The target is a glutaredoxin domain-containing protein from the Bacillus cereus group.

Target sequence: MKEIILYGHDRCPYCVNAKDWLGKNSIPFMMKDTTIKENYDEYVEYKEQGVPLLIVKDLENNTEAKILGFSPDAYAKKLGK

Starting binder: SENLSDDEIMEIVEDLVEIIERLIKEDGKEDEDIDEAIAKYFKLLSGNDPRMDRAFERALRRRRAR

The two are predicted to dock like this:
């Protein structure tokens, strides 16, 4: 079971594209709008520079992966599409 | 979204700068050089899109001229 979080906002075209890709591929995810203080604070702790940031948590293995930026190929490989 | 006009990109960037100013205030970072602080937050919240980067530099120039 995987928990999927997308950090980003709608003033970033690449974030809009990532959100659209996830929706078109029927991938359930939690959108965390980084223009909201609480989500921004979570986002900065990942120590990445830029949005979107995709977090894929493998709940069985208690591991996580980070994908910075939107790449359809990287998203597809990680999410089995 | 790649088909946004230059005016639309400028509006998006100016809106983002206002959001950044709010975040700076909420973080208690008002004492820093405001232009430098805005640039730091923009790097965190930008998609590394060259059109947005150019619009951001233009937005900063407009703010200084006021």
């Amino acid at each position: 079971m995987k928990e999927i979080i997308l950090y980003g906002h709608d003033r970033c075209p690449y974030c809009v594209n990532a959100k659209d890709w996830l929706g078109k591929n029927s991938i359930p995810f939690m959108m965390k709008d980084t223009t909201i203080k609480e989500n921004y604070d979570e986002y900065v702790e990942y120590k990445e520079q830029g949005v979107p940031l995709l977090i894929v948590k493998d709940l069985e293995n208690n591991t996580e992966a980070k994908i910075l930026g939107f790449s359809p190929d990287a998203y597809a490989k990680k999410l089995g599409k | 979204s790649e088909n946004l006009s230059d005016d639309e990109i400028m509006e998006i960037v100016e809106d983002l700068v206002e959001i950044i100013e709010r975040l700076i205030k909420e973080d208690g970072k008002e004492d820093e050089d405001i232009d430098e602080a805005i640039a730091k937050y923009f790097k965190l919240l930008s998609g590394n899109d060259p059109r947005m980067d150019r619009a951001f530099e233009r937005a900063l120039r407009r703010r200084r001229a006021r």

All structures and binding outcomes here were computed, and none was checked by experiment.

The first trial changed Leu23 to Glu in the binder's first helix, and the binder was predicted to bind far worse. Leucine had rested against the target's Lys37 and Tyr40, whereas the mutant could not be placed reliably. Despite the nearby lysine, this spot probably needed a hydrophobic side chain. The starting design remained the template, the best design so far.

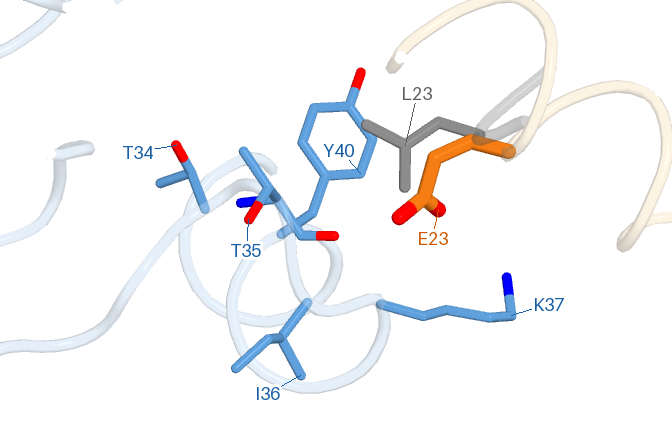
Leu23 to Glu, with the old side chain gray, the new one orange and target residues blue, including Lys37 and Tyr40. The close-ups each come from a single predicted structure, whose polar contacts are dashed; the text goes by what most predictions agree on, which may be fewer bonds.

With Asn48 to Gly in a binder loop, the target was engaged about as well as by the template, according to the prediction. Asparagine had only grazed the target's Tyr14 and Gln49, and glycine still brushed Tyr14, so there was apparently little to lose. The mutation was not kept.

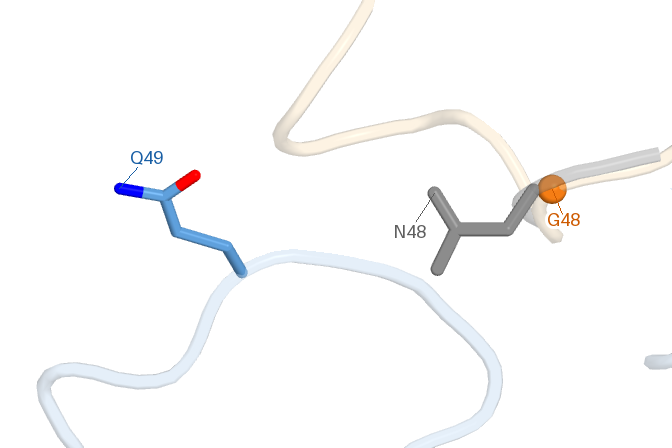
Asn48 to Gly beside the target's Gln49.

Changing Asp27 to Gln in the first helix gave a loss in predicted affinity. Aspartate had formed a salt bridge with the target's Lys37 while sitting near the like-charged Asp41. Glutamine hydrogen-bonded to Asp41, but the bridge vanished, as did the contact between binder Leu23 and target Tyr40. Those losses seem to have outweighed any relief from repulsion.

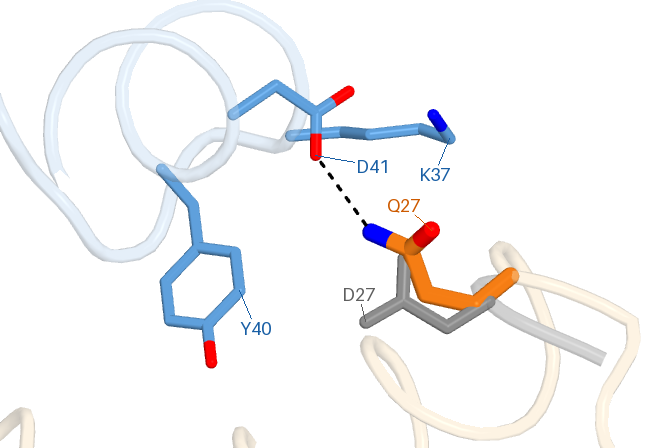
Asp27 to Gln with the target's Lys37, Tyr40 and Asp41.

When Leu44 to Gln was made in the second helix, the binder was expected to bind about equally well. Glutamine kept leucine's contacts with target Tyr40 and Tyr43, and exchanged packing against Gln49 for hydrogen bonds to Tyr40 and, backbone to backbone, Gly50. Binder Leu23 also reached target Thr35. The site seemed tolerant of a polar residue, but the template stayed unchanged.

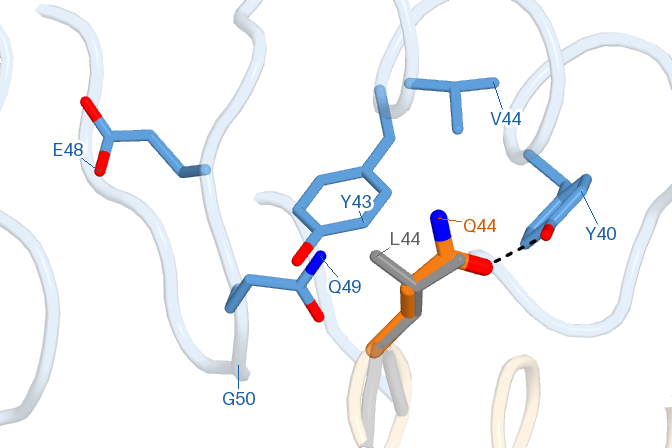
Leu44 to Gln among the target's Tyr40, Tyr43, Gln49 and Gly50.

With Tyr41 to Gln in the binder's second helix, modelled binding was far weaker than the template's. The tyrosine had lain against the target's Tyr40, and no trustworthy binding mode emerged without it. Glutamine presumably could not replace the broad surface of an aromatic ring.

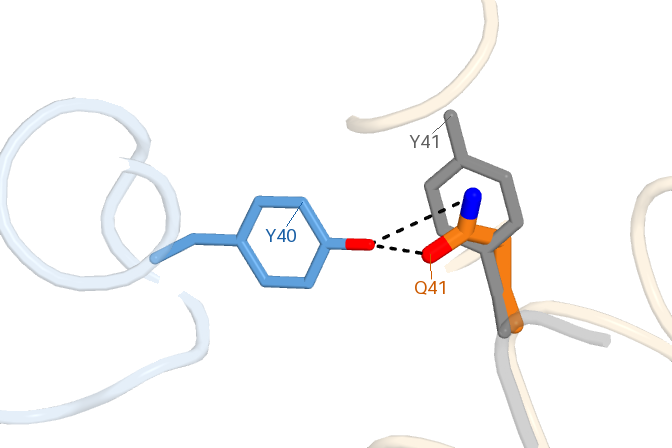
Tyr41 to Gln next to the target's Tyr40.

The mutation Leu44 to Lys brought a gain in predicted affinity. Lysine retained the backbone hydrogen bond to target Tyr43 and the packing against Gln49, moved from Tyr40 to Val44, and added hydrogen bonds to the backbones of Glu48 and Gly50. Binder Leu23 lost touch with target Tyr40. Glutamine had also made the Gly50 bond, so the likelier advantage was lysine's reach to Val44 and Glu48. This became the template.

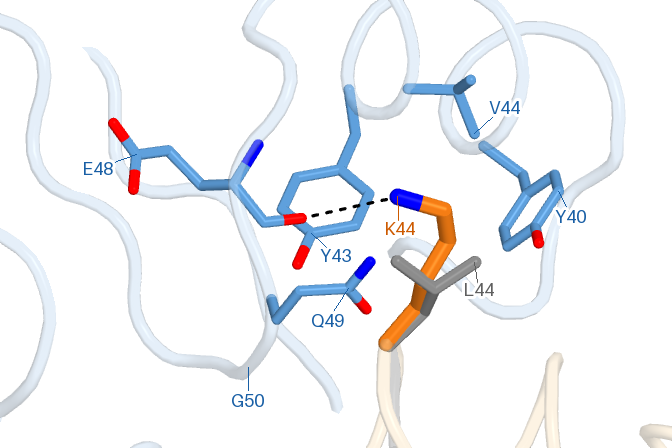
Leu44 to Lys among the target's Tyr43, Val44, Glu48, Gln49 and Gly50.

Once Ile19 to Trp was introduced in the first helix, the binder was predicted to bind far worse than the new template. Isoleucine had fitted against the target's Arg11 and Thr35, while tryptophan yielded no dependable complex. Its double ring was probably too bulky for that space.

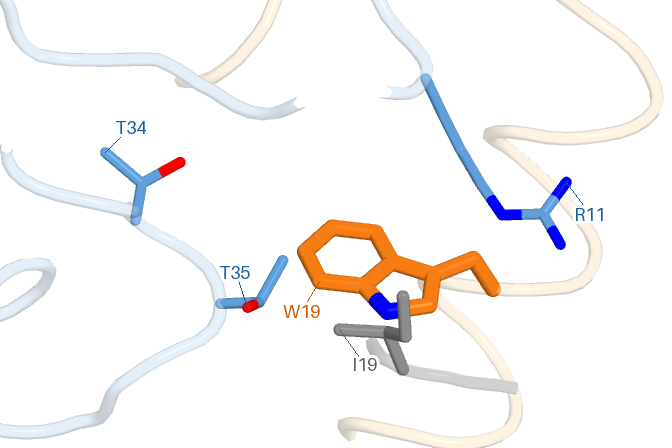
Ile19 to Trp near the target's Arg11, Thr34 and Thr35.

With Phe42 to Trp in the second helix, computed binding was better than the template's, and the mutation was carried forward. Neither residue made lasting contact with the target. Elsewhere, binder Leu23 regained target Tyr40, and binder Leu45 stopped packing against target His9. The contacts do not explain the gain, though the larger ring may have adjusted the binder's own packing.

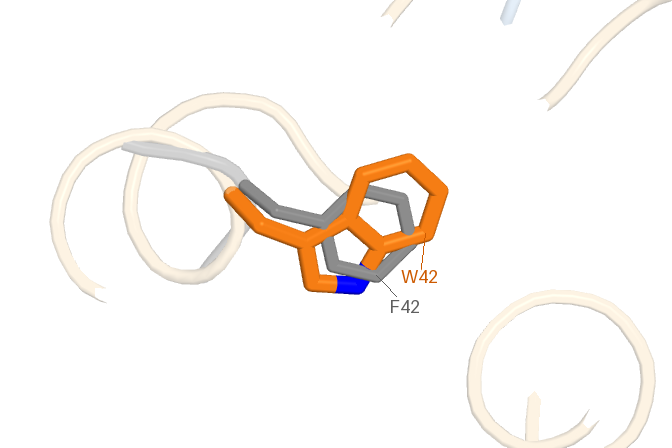
Phe42 to Trp, with no target residue close enough to draw.

Changing Leu16 to Asp in the first helix caused a large drop in predicted affinity. Leucine's contact with target His9 gave way to a salt bridge with Arg11, while binder Ile19 lost Arg11 and binder Leu23 lost target Tyr40. A new charge pair was apparently poor compensation for disrupting this hydrophobic face.

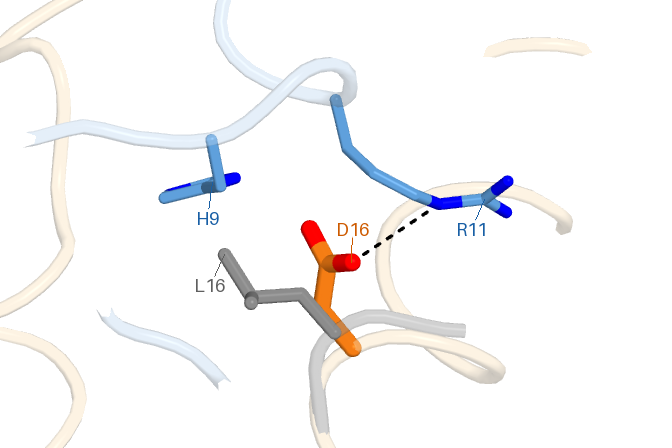
Leu16 to Asp with the target's His9 and Arg11.

When Gly47 to Met was made in the loop after the second helix, the binder was expected to bind worse. Glycine had only skimmed the target's Cys12, Tyr14 and Val51, whereas methionine pressed against Cys12, Pro13 and Tyr14. Binder Ser1 and Lys44 also picked up target Pro13 and Tyr40, respectively. The added contacts leave the loss unexplained, but the loop may have needed glycine's small size or backbone freedom.

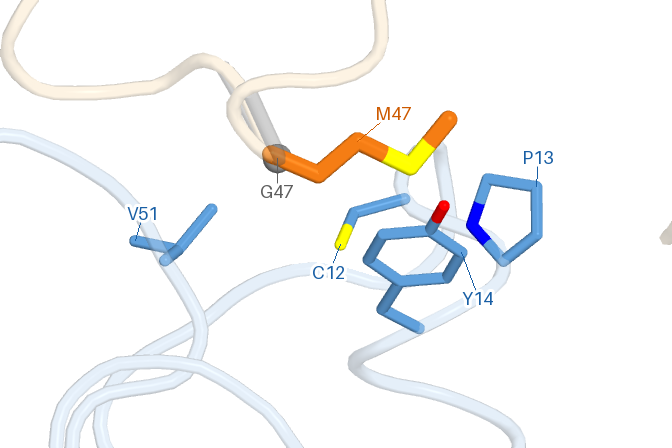
Gly47 to Met beside the target's Cys12, Pro13, Tyr14 and Val51.

With Leu16 to Ala in place, the modelled binder engaged the target far less well than the template did. Leucine had reached target His9, but alanine held no consistent contact. A lone methyl group was probably too short to fill the gap.

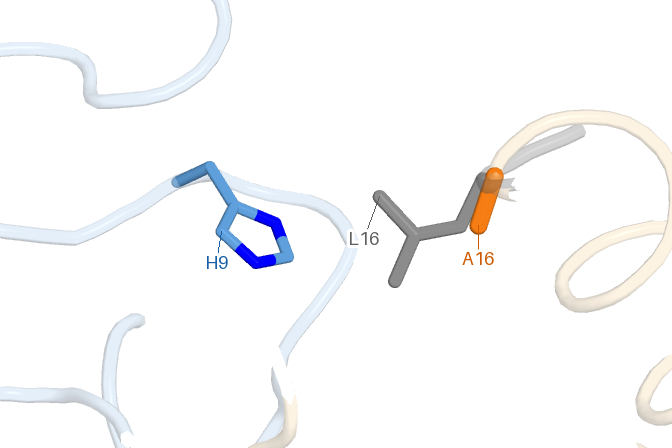
Leu16 to Ala near the target's His9.

The mutation Ile12 to Leu in the first helix raised predicted affinity and joined the template. Isoleucine had touched only the target's Arg11, while leucine reached Pro13 as well, and binder Asp49 settled against target Tyr14. The two side chains are isomers, so the benefit likely came from shape, with leucine branching farther from the backbone.

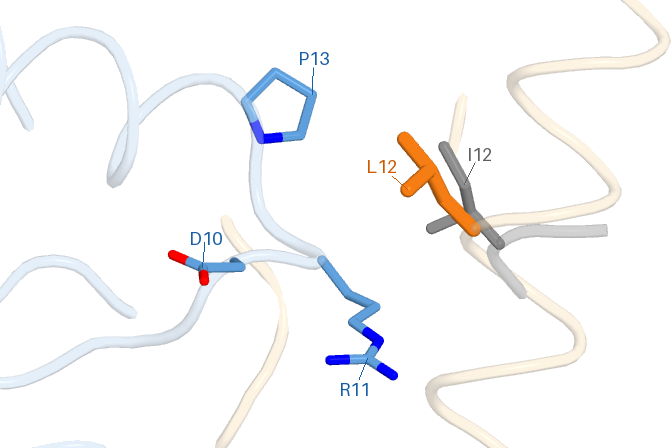
Ile12 to Leu with the target's Asp10, Arg11 and Pro13.

After Ser1 to Ala at its N-terminus, the binder was predicted to bind worse. In the current template, serine lay against target Pro13, and alanine did not maintain that contact. The hydroxyl may have helped position the end of the chain.

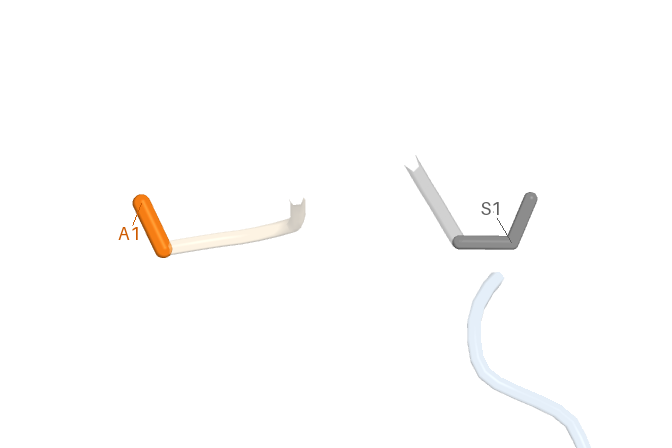
Ser1 to Ala, with the old binder laid onto the new pose and no target residue close enough to draw.

With Ser1 to Ile instead, computed binding also fell below the template's. Isoleucine kept the contact with target Pro13 and added Tyr14, to which binder Asp49 gained a hydrogen bond. Losing Pro13 therefore could not explain both results at this position. A preference for a polar residue at the terminus would fit both.

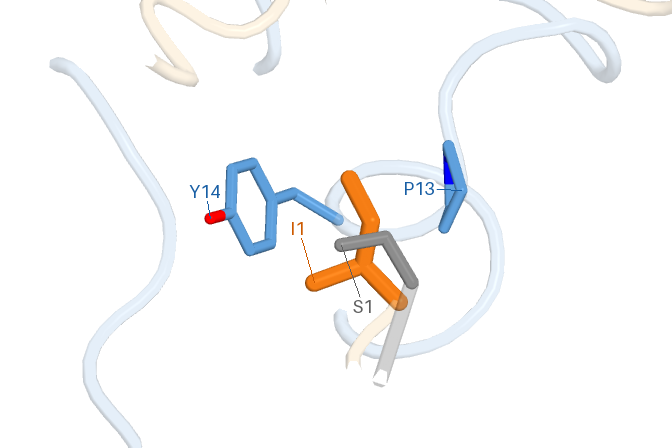
Ser1 to Ile beside the target's Pro13 and Tyr14.

Changing Leu16 to Val left predicted affinity about level, and leucine stayed. Valine leaned on the target's Arg11 in place of His9, and binder Lys44 gained contact with target Tyr40. Taken with aspartate and alanine, this suggested that sufficient hydrophobic bulk mattered more here than the His9 contact itself.

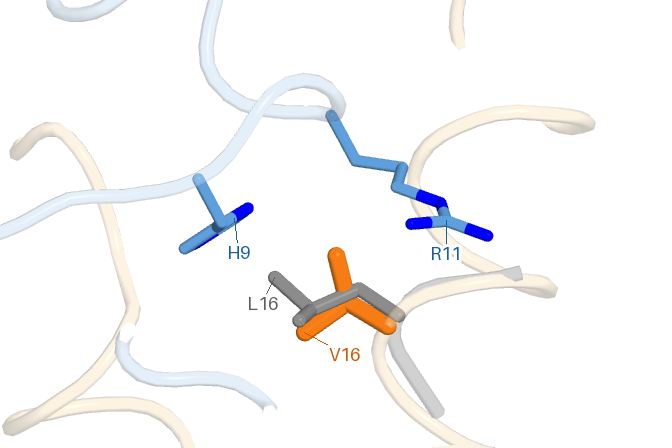
Leu16 to Val with the target's His9 and Arg11.

When Lys44 to Pro was made, the binder was expected to bind worse. Proline sat against the target's Tyr40, Tyr43 and Val44, but lacked lysine's contact with Gln49 and its hydrogen bonds to Tyr43, Glu48 and Gly50. Binder Leu16 and Leu45 gained packing against target Arg11 and His9, respectively, while binder Asp49 lost target Tyr14. Proline has no hydrogen bond donor and constrains the backbone, which probably made it a poor match for this site.

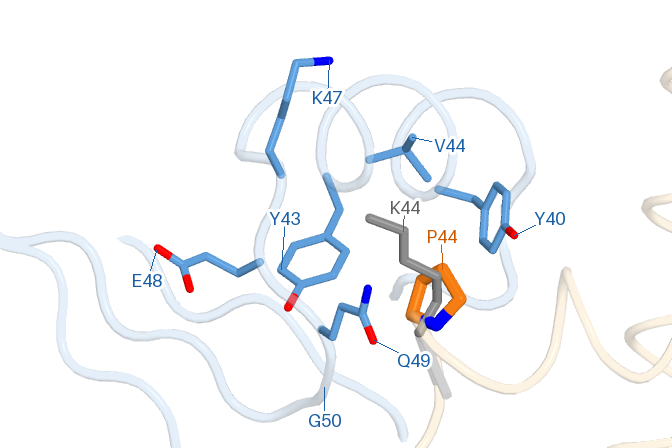
Lys44 to Pro among the target's Tyr40, Tyr43, Val44, Glu48 and Gly50.

The best design combined Leu44 to Lys, Phe42 to Trp and Ile12 to Leu. It was predicted to bind far better than the starting binder, with a confidently modelled interface.

Final binder: SENLSDDEIMELVEDLVEIIERLIKEDGKEDEDIDEAIAKYWKKLSGNDPRMDRAFERALRRRRAR

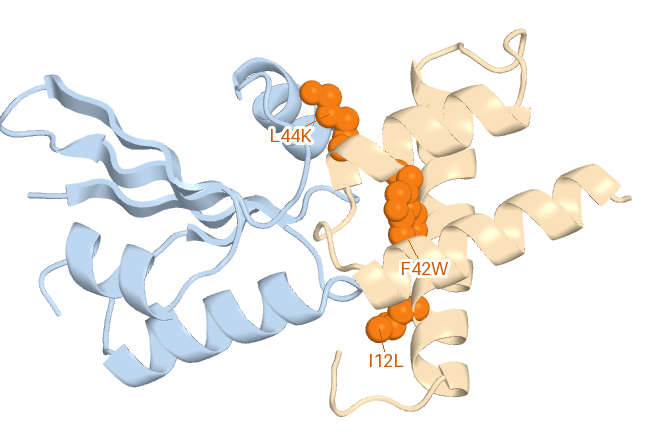
The whole final complex, with the target pale blue, the binder pale orange and the side chains that differ from the start as orange spheres.

Overall, the predictions favored a hydrophobic face on the binder's first helix: Leu12 against target Arg11 and Pro13, leucine or valine at position 16 near His9 and Arg11, Ile19 against Arg11 and Thr35, and Leu23 against Lys37 and Tyr40. Binder Asp15 and Asp27 flanked it with salt bridges to target Arg11 and Lys37, although only Asp27 was varied.

On the second helix, they favored tyrosine at position 41 against target Tyr40, tryptophan at 42 despite its lack of steady target contact, and a long, hydrogen-bonding lysine at 44 reaching target Val44 and Glu48. The backbone of binder residues 43 to 46 supplied hydrogen bonds to the target's His9, Tyr43, Gly50 and Val51, and binder Gly47 and Ser1 were better left alone.

The predictions disfavored acidic residues at binder positions 16 and 23, alanine at 16, tryptophan at 19, glutamine at 27 or 41, and proline at 44. Extra contacts alone, as with methionine at 47 or isoleucine at 1, did not ensure better predicted binding.